# Substitutions in an antibody Fv against a Pam3 gp18 domain protein

The target is a cyanophage baseplate Pam3 plug gp18 domain-containing protein from Alcaligenaceae, possibly a single domain of it. Its site combines hydrophobic strand residues with arginine-rich loops.

Target sequence: MRQIPLSLDPNQSLGVVLGGQNCKIRLAQRSTGLYLDLFVNDAPVVQSVLCRDRVKIVRGEHLGFVGELVFIDRFGRLDPDYSGLTGRFALVYIEAHEL

Starting antibody Fv: VH: EVQLVQSGAEVKKPGASVKVSCKASGYTFTKMAIHWVRQAPGQGLEWIGYIDPGRGTATYARKFQGRVTMTADTSTSTVYMELSSLRSEDTAVYYCARNPVYFSPSFAYWGQGTLVTVSS VL: DVQVTQSPSSLSASVGDRVTITCRSSQSISYQDFINQLSWYLHKPGKAPQLLIYEASNRASGVPDRFSGSGSGTDFTLTISSLQPEDFATYYCQQNWDDTWTFGQGTKVEIK

Folding the sequences together gives this model.
């Protein structure tokens, strides 16, 4: 498993290479929770997924992504919000062989 | 080296309060939760709660809700657990414990324990 | 709260024996089938507990490979493949599913 570094910004976008895949991740904090978009080679894989603690974000190889993304509350079982993205709430890439 | 050093043994009367300290070193204090776990004589391990030292917020086990308060002092890297309205069944060794390896909410690091004796 | 129950409560064994301890939770604690919220600890009198296994099957740092964990859902197992003299202790499983940490009642492993 590999942690993806994030910032405390309620709206952020980052490029990252995951399992040899050129990815873009967008995070947006809304009143109902933290939402994630994933792009691989500029093609959308998932959009506007509500991030919940220890809930798989992508959930399928047929979506053009090898591996999985999950948020983990390192302290307890709270769903992530932007104010904890540099410590308590970790975005984790899980490689396909680890599933 | 991660270390958790607790305050010394305490003897209390029923109805009193006790405040146990746990001084942390060897890591960034605000980046990890501190849990409290106790063991009464002849009993198993019992979880009391945890504190998020960076936010100052705590979660308590239902059994202890209303009797326990956890606080953190970031300037001294010390957490405190205060248990009020003590009864004889609160006699136990109290441990602080830290979240362990990355992404696991289990207890890899423990304080030495603090014996609290409640007797009339 | 999720409860966990260990079996057996105690056992007698000899050095070199294979020992198996089970832990059953009151509900599934497997998070989407890839994260098991179950840990195993060793505890000796006068010492702090020692983490052996986290996430059901991962050995903690410094834990010998004779200790292994397995299981998912509601049923979990700690196995000691060849019991050593230092392994006579009380073993606890522990869940952390619902923002609570609940320990099993313990399994005392005694010398035969």
């Amino acid at each position: 498993m590999r942690q993806i570094p994030l910032s405390l910004d309620p709206n952020q976008s980052l490029g990252v290479v995951l399992g040899g895949q050129n990815c873009k991740i967008r995070l947006a904090q809304r009143s109902t929770g933290l939402y994630l978009d994933l792009f691989v080679n500029d093609a959308p894989v998932v959009q506007s997924v509500l991030c919940r603690d220890r809930v798989k974000i992508v959930r399928g190889e047929h979506l053009g992504f090898v591996g999985e993304l999950v948020f983990i509350d390192r302290f307890g079982r709270l769903d992530p919000d932007y104010s904890g993205l540099t410590g308590r709430f970790a975005l984790v890439y899980i490689e396909a062989h680890e599933l | 080296e991660v270390q958790l050093v607790q305050s010394g043994a305490e003897v209390k009367k029923p109805g009193a309060s006790v405040k146990v300290s746990c001084k942390a070193s060897g890591y960034t204090f605000t980046k990890m939760a501190i849990h409290w776990v106790r063991q009464a004589p002849g009993q198993g391990l019992e979880w009391i709660g945890y504190i998020d030292p960076g936010r100052g917020t705590a979660t308590y086990a239902r059994k202890f809700q209303g009797r326990v308060t956890m606080t953190a002092d970031t300037s001294t890297s010390t957490v405190y657990m205060e248990l009020s309205s003590l009864r004889s069944e609160d006699t136990a060794v109290y441990y602080c414990a830290r979240n362990p390896v990355y992404f696991s909410p289990s207890f890899a690091y423990w304080g030495q324990g603090t014996l609290v004796t409640v007797s009339s | 709260d999720v409860q966990v129950t260990q079996s057996p409560s105690s056992l007698s064994a000899s050095v070199g024996d294979r020992v198996t301890i089970t832990c059953r939770s009151s509900q599934s604690i497997s998070y989407q089938d890839f994260i098991n919220q179950l840990s195993w600890y060793l505890h000796k009198p006068g010492k702090a507990p020692q983490l052996l296994i986290y996430e059901a099957s991962n050995r903690a740092s410094g834990v010998p490979d004779r200790f292994s964990g397995s299981g998912s859902g509601t049923d979990f197992t700690l196995t000691i493949s060849s019991l050593q003299p230092e392994d006579f202790a009380t073993y606890y499983c522990q869940q952390n599913w619902d923002d609570t940490w609940t320990f099993g009642q313990g399994t005392k492993v005694e010398i035969k």

The target's strands contribute Val70, Ile72, Ala90, Val92 and Ile94, while its loops supply Arg54, Lys56, Arg74, Phe75, Gly76, Arg77 and Arg88, among others. Binder residues are marked VH or VL, and unmarked residues belong to the target. Numbering is sequential along each chain and follows no antibody scheme.

All structures and effects described here come from computation, not experiment. Each step makes one substitution in the current lead, initially the starting Fv, and compares the two.

Step 1. With VL I35F, the binder is predicted to bind less readily. VL Ile35 only grazes target Ile72, and with phenylalanine no reliable pose emerges, so there are no new contacts to inspect. The ring may be hard to accommodate among its present CDR-L1 neighbors. The starting Fv remains the lead.

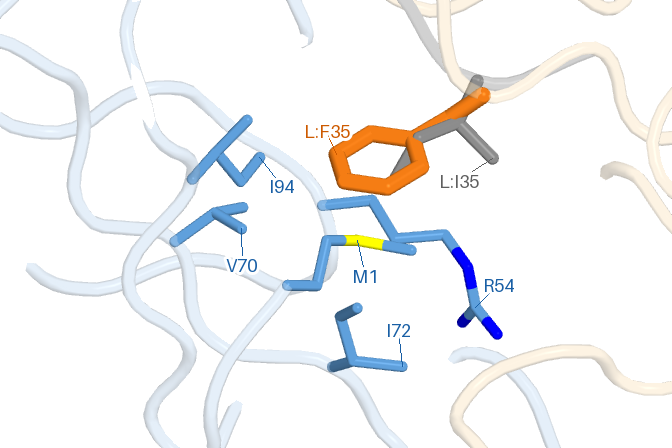
VL I35F overlaid on the lead's pose near target Arg54, Val70 and Ile72, with the old side chain gray, the new one orange and target residues blue. These views use one predicted model apiece and draw its polar contacts as dashes; only those that persist from model to model count as bonds in the text.

Step 2. Following VL F34I, the binder is modelled as binding more strongly. VL Phe34 rests against target Val70 and Ile94. Isoleucine keeps only Ile94, while VH Pro105 gains contact with Arg74. A smaller hydrophobic side chain may let the other loops settle better. F34I is carried forward.

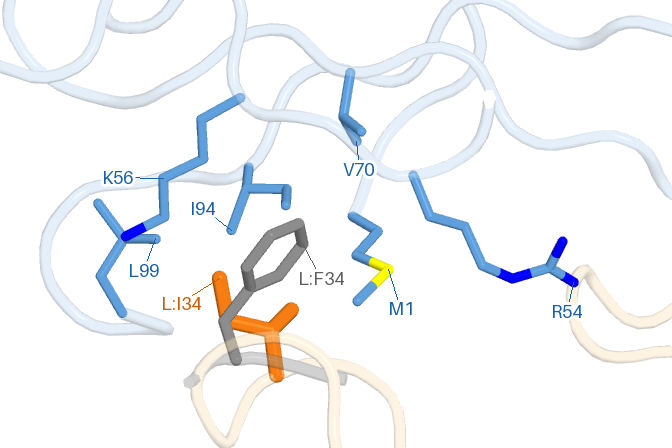
VL F34I beside target Lys56, Val70 and Ile94.

Step 3. The VH M32Y variant shows improved predicted binding. Both side chains merely brush target Arg74 and Phe75, which suggests an indirect effect. VH Lys31 gains a backbone hydrogen bond to Arg74, and VH Asn99 bonds to the Phe75 backbone. VH Tyr50 shifts its packing from Phe75 to Arg88, while VH Phe103 loses Gln3 and Ala90. M32Y joins the lead.

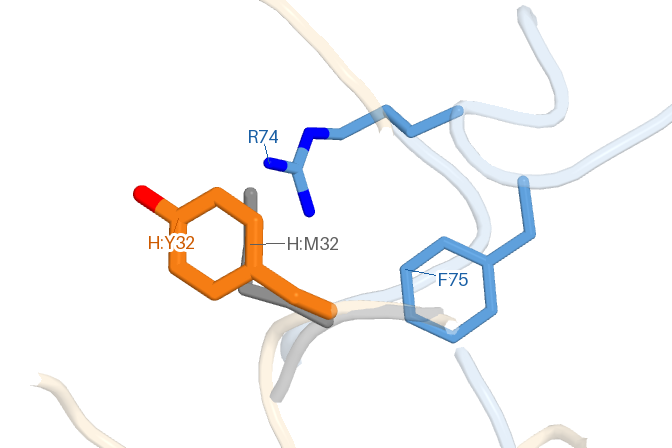
VH M32Y beside target Arg74 and Phe75.

Step 4. With VL Y31E, the binder is expected to bind more tightly. Neither residue holds a steady target contact in this background. Elsewhere, VH Asn99 hydrogen-bonds to the Arg74 backbone, VL Gln37 bonds to Arg77, and VL Ile34 reaches Val70. A negative charge plausibly suits this basic surface, though no direct contact establishes that. Y31E is kept.

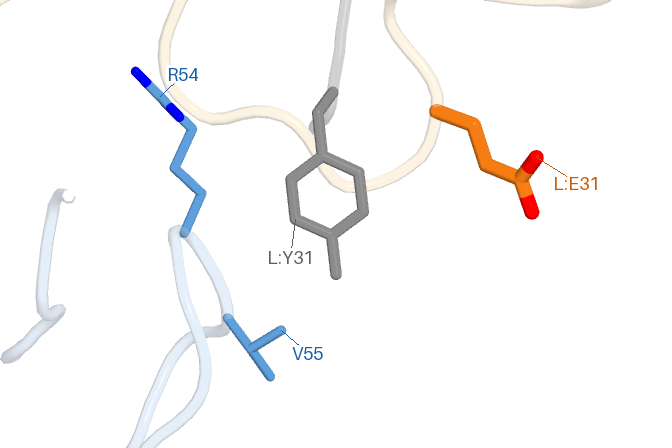
VL Y31E near target Arg54 and Val55.

Step 5. Compared with the current lead, VH Y32D is predicted to bind far more weakly. Aspartate turns a glancing contact into a salt bridge with target Arg74. However, VH Pro100 trades its packing on Arg74 for a backbone hydrogen bond, VH Asn99 loses its bond to Phe75, and VH Arg55 leaves Phe89. The new charge pair may pull the surrounding interface out of position. Tyrosine stays.

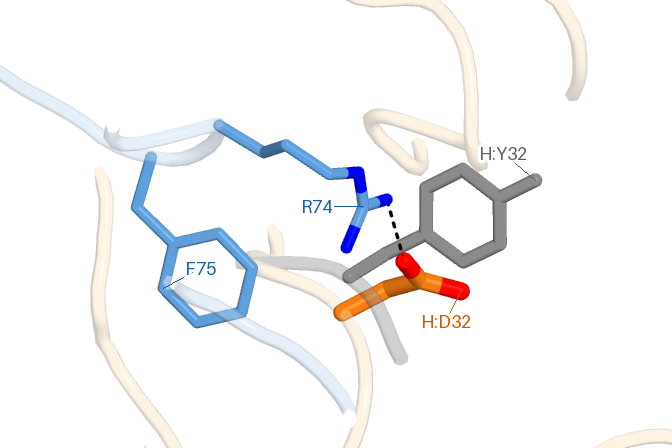
VH Y32D next to target Arg74 and Phe75.

Step 6. In the predictions, VH K31N performs on a par with the current lead. Asparagine loses lysine's hydrogen bond to the target Thr86 backbone but keeps the one to Arg74. That surviving bond uses the binder's main chain, which may explain the tolerance. The lead keeps lysine.

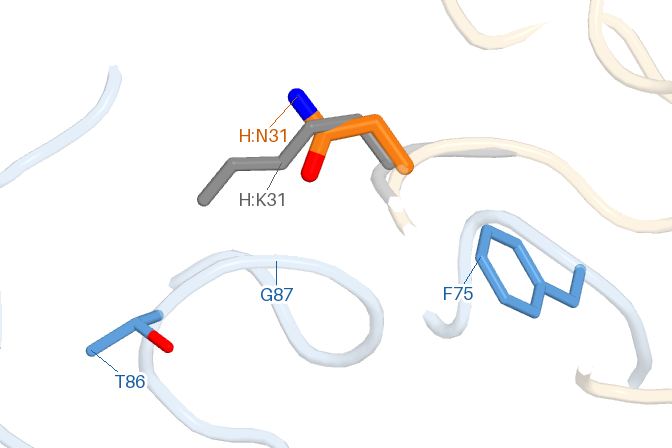
VH K31N near target Phe75, Thr86 and Gly87.

Step 7. Carrying VL W97Y, the binder is predicted to bind as before. Either aromatic side chain only skims target Arg77, so tryptophan's larger ring appears to add little at this CDR-L3 position. The substitution is not retained.

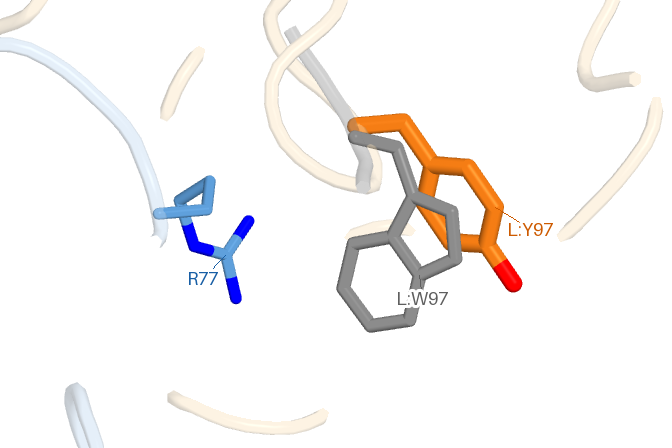
VL W97Y beside target Arg77.

Step 8. Following VH F103I, computed binding is weaker. From CDR-H3, VH Phe103 spans target Gln3, Ile72, Arg74, Ala90 and Val92, whereas isoleucine reaches only Ile72 and Val92. Other losses include the VH Asn99 bond to Phe75 and the VL Asp33 salt bridge to Arg77. Hydrophobicity alone seems insufficient for a patch that a broad ring can cover. Phenylalanine stays.

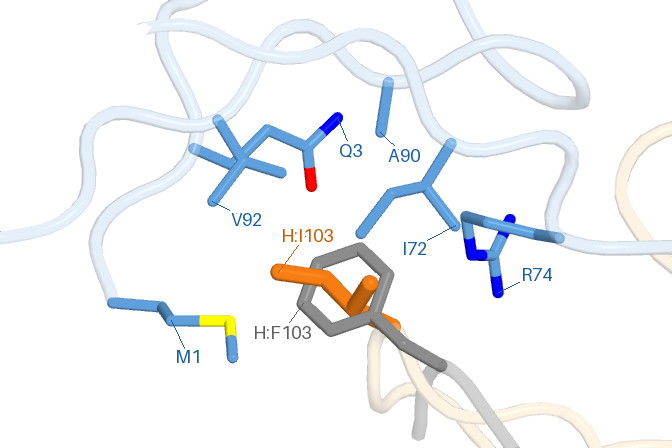
VH F103I among target Gln3, Ile72, Arg74, Ala90 and Val92.

Step 9. The VL D99G variant shows essentially unchanged predicted binding. VL Asp99 lies against target Gly76 and Arg77 and hydrogen-bonds to the Arg77 backbone, but it also sits near negatively charged Asp73. Glycine gives up most of that contact, while VL Trp97 gains a backbone bond to Arg77. That bond and the relief of repulsion may offset the loss. The lead is unchanged.

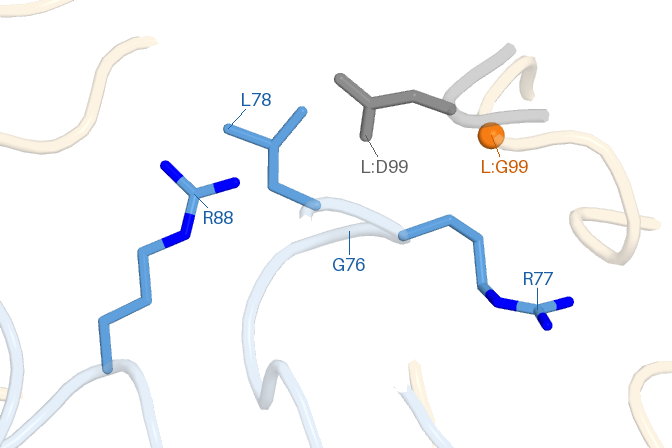
VL D99G near target Gly76, Arg77 and Leu78.

Step 10. With VH N99K, the binder is expected to bind far less tightly. VH Asn99 hydrogen-bonds to the backbone of target Arg74 and Phe75. Lysine loses these bonds and brings a positive charge close to Arg54, and VH Pro100 no longer rests on Arg74. A short, neutral amide probably fits this loop much better than a long cation. Asparagine is retained.

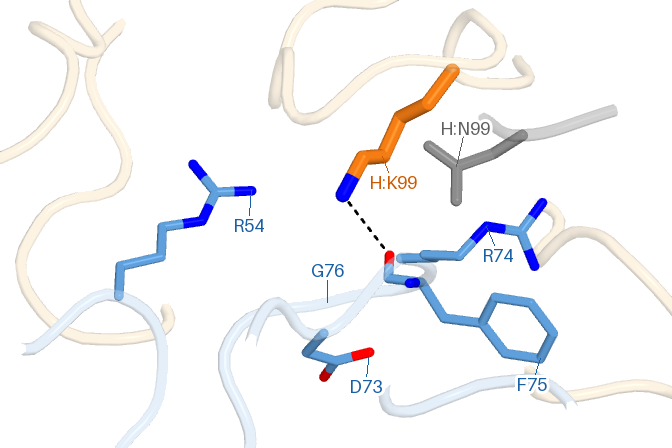
VH N99K near target Arg54, Arg74 and Phe75.

Step 11. Set side by side, VH P105I and the current lead are predicted to bind about equally. Proline has no steady contact here, while isoleucine reaches target Phe75. The VL Gln37 hydrogen bond to Arg77 disappears, however, so gain and loss may cancel. Proline stays.

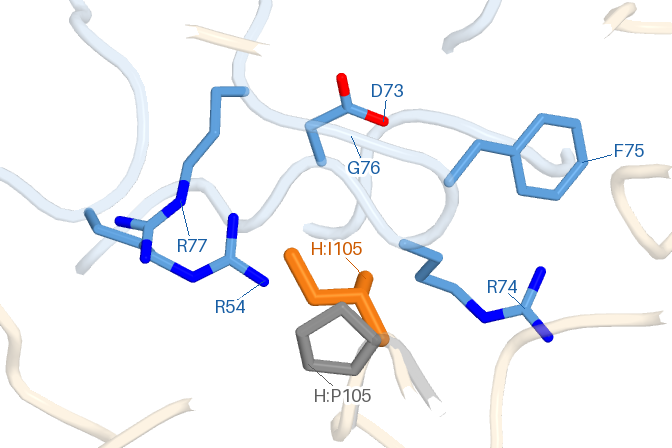
VH P105I alongside target Arg74, Phe75, Gly76 and Arg77.

Step 12. The VH A33D form performs far worse than the current lead in the predictions. The methyl group of VH Ala33 sits against target Phe75, and the aspartate variant cannot be placed with confidence. Burying a larger, charged group against that ring is probably costly. Alanine is kept.

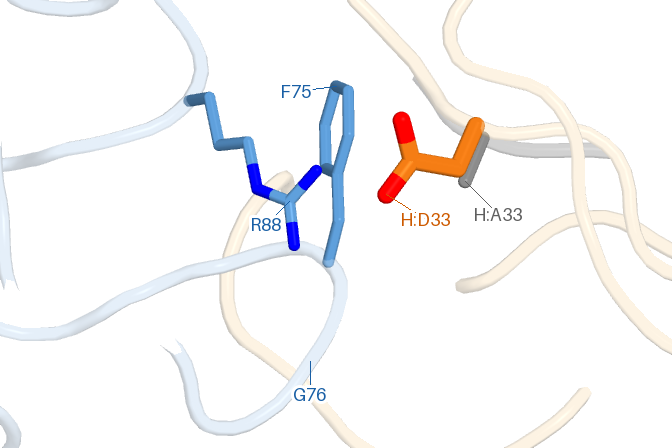
VH A33D overlaid on the lead's pose near target Phe75, Gly76 and Arg88.

Step 13. With VH Y50Q, the binder is predicted to bind much less readily. VH Tyr50 does two jobs in CDR-H2, packing against target Phe75 and hydrogen-bonding to Arg88. The variant has no dependable pose. Glutamine can form hydrogen bonds but presumably cannot replace the ring's shape and reach. Tyrosine remains.

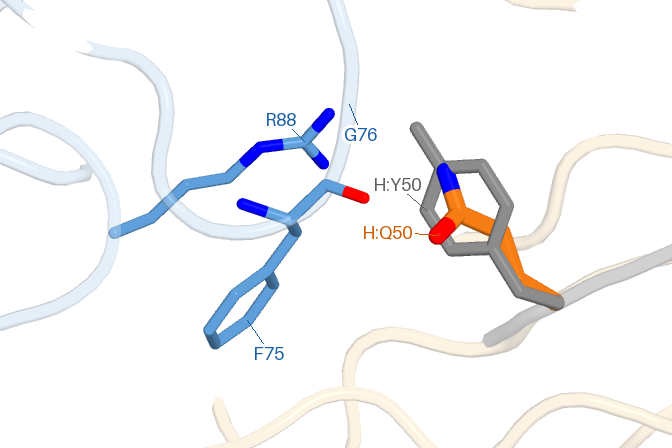
VH Y50Q overlaid on the lead's pose near target Phe75, Gly76 and Arg88.

Step 14. Following VL D33L, modelled binding is about as strong as before. Aspartate's salt bridge with target Arg77 gives way to leucine packing against Arg54. Arginine offers both a charged tip and a hydrocarbon stem, and the two kinds of contact may be of similar value here. D33L is not carried forward.

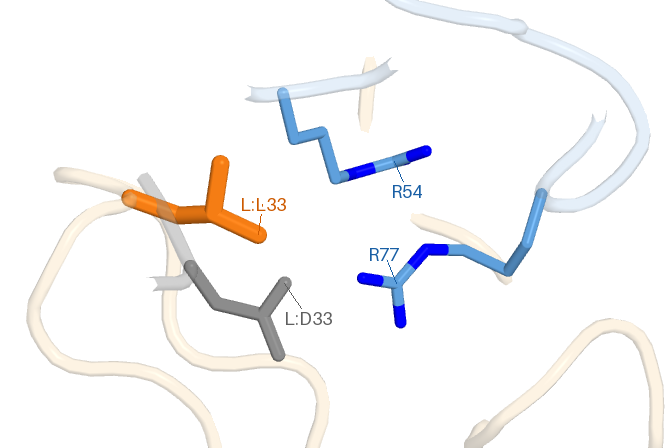
VL D33L with target Arg54 and Arg77.

Step 15. The VL Q37D variant shows about the same predicted binding. A hydrogen bond to target Arg77 becomes salt bridges with Arg54 and Arg77, and VL Asn96 adds a backbone bond to Arg77. These contacts do not explain the lack of gain, although stripping water from the charges may absorb the benefit. Glutamine stays.

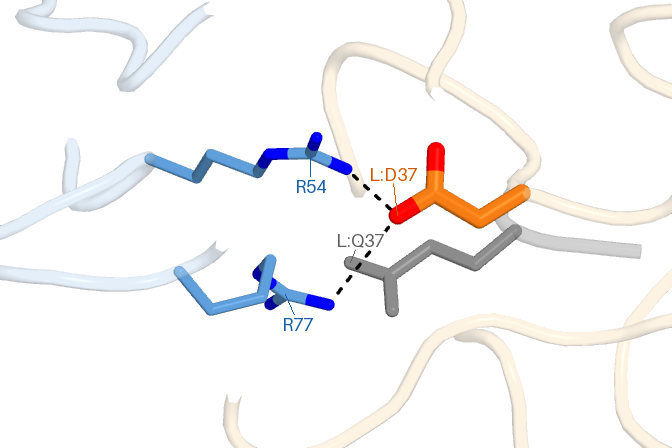
VL Q37D with target Arg54 and Arg77.

Step 16. With VH Y50R, the binder is expected to bind far less tightly. The tyrosine that engages target Phe75 and Arg88 is gone, and no reliable pose is found. Arginine probably compounds the loss of the ring by placing a positive charge near Arg88. The lead is unchanged.

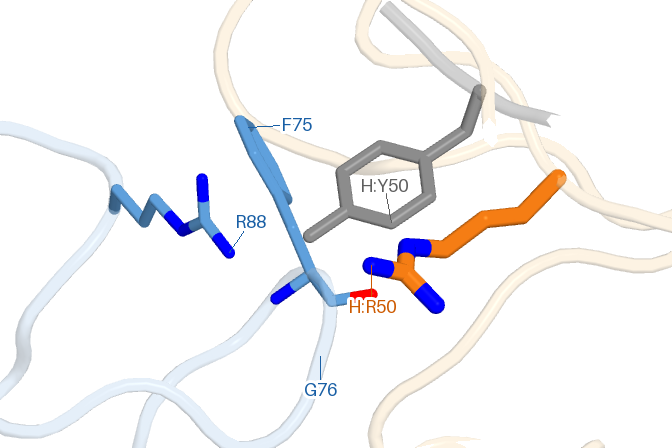
VH Y50R overlaid on the lead's pose near target Phe75, Gly76 and Arg88.

Step 17. Compared with the current lead, VH Y50T is predicted to bind more weakly. Threonine scarcely reaches target Phe75 and makes no bond to Arg88, while VH Pro100 and VH Phe103 both lose their packing on Arg74. The penalty is smaller than with glutamine or arginine, perhaps because a short side chain leaves a gap without inserting a long polar group. Tyrosine is retained.

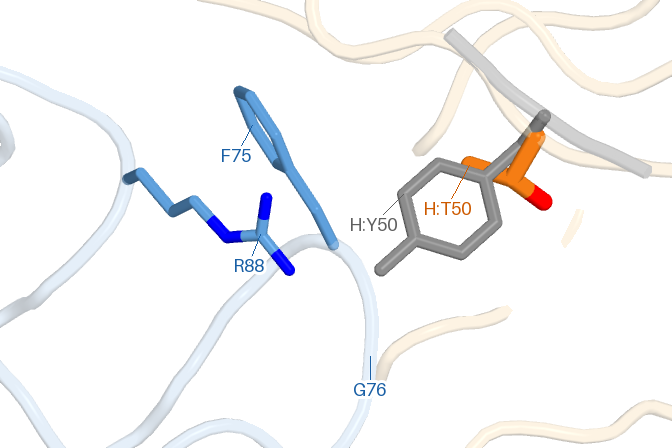
VH Y50T beside target Phe75, Gly76 and Arg88.

Step 18. The VL I35F form is predicted to perform better than the current lead. VL Ile35 packs only against target Ile72, whereas phenylalanine covers Met1, Arg54, Val70 and Ile72. VH Phe103 and VL Glu31 gain contacts with Arg54, though losses include the VH Asn99 bond to Arg74 and the VL Asp33 salt bridge. The same substitution is unfavorable in step 1, so its effect depends on the background. The neighboring VL F34I may make room for the ring, but no variant separates its role from those of VH M32Y and VL Y31E. I35F is kept.

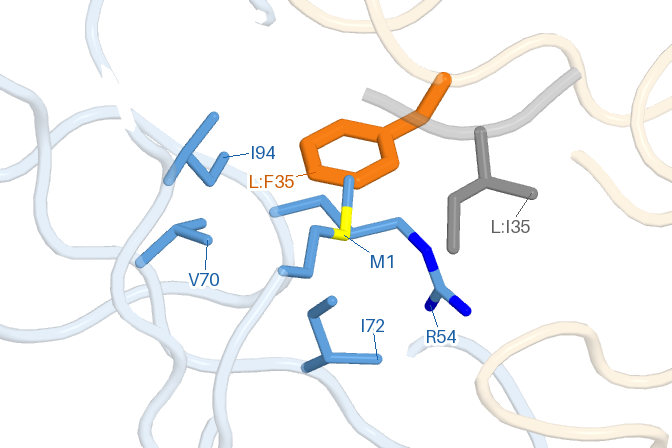
VL I35F among target Met1, Arg54, Val70 and Ile72.

The best design overall combines VH M32Y with VL Y31E/F34I/I35F. It is predicted to bind far better than the starting Fv, and its interface is modelled with confidence.

Final sequence: VH: EVQLVQSGAEVKKPGASVKVSCKASGYTFTKYAIHWVRQAPGQGLEWIGYIDPGRGTATYARKFQGRVTMTADTSTSTVYMELSSLRSEDTAVYYCARNPVYFSPSFAYWGQGTLVTVSS VL: DVQVTQSPSSLSASVGDRVTITCRSSQSISEQDIFNQLSWYLHKPGKAPQLLIYEASNRASGVPDRFSGSGSGTDFTLTISSLQPEDFATYYCQQNWDDTWTFGQGTKVEIK

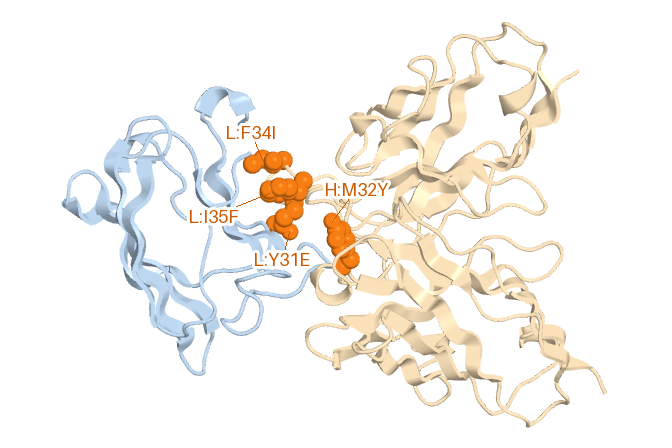
The final complex, with the target pale blue, the binder pale orange and side chains that differ from the start as orange spheres.

For this target, the predictions favor a close fit around Arg74 and Phe75. That means a small, nonpolar VH Ala33, a neutral VH Asn99 that bonds to the target backbone, and an aromatic VH Tyr50 that joins VH Asp52 in engaging Arg88. Over the hydrophobic strands they favor broad rings at VH Phe103 and VL Phe35, the latter in a background containing the smaller VL Ile34, acidic VL Glu31 and aromatic VH Tyr32.

VH positions 31 and 105 and VL positions 33, 37, 97 and 99 tolerate the replacements tried. The predictions disfavor aspartate at VH 32 or 33, positive charge at VH 50 or 99, and loss of the ring at VH 50 or 103. Even on this arginine-rich surface, they favor preserving packing and backbone hydrogen bonds over simply adding salt bridges.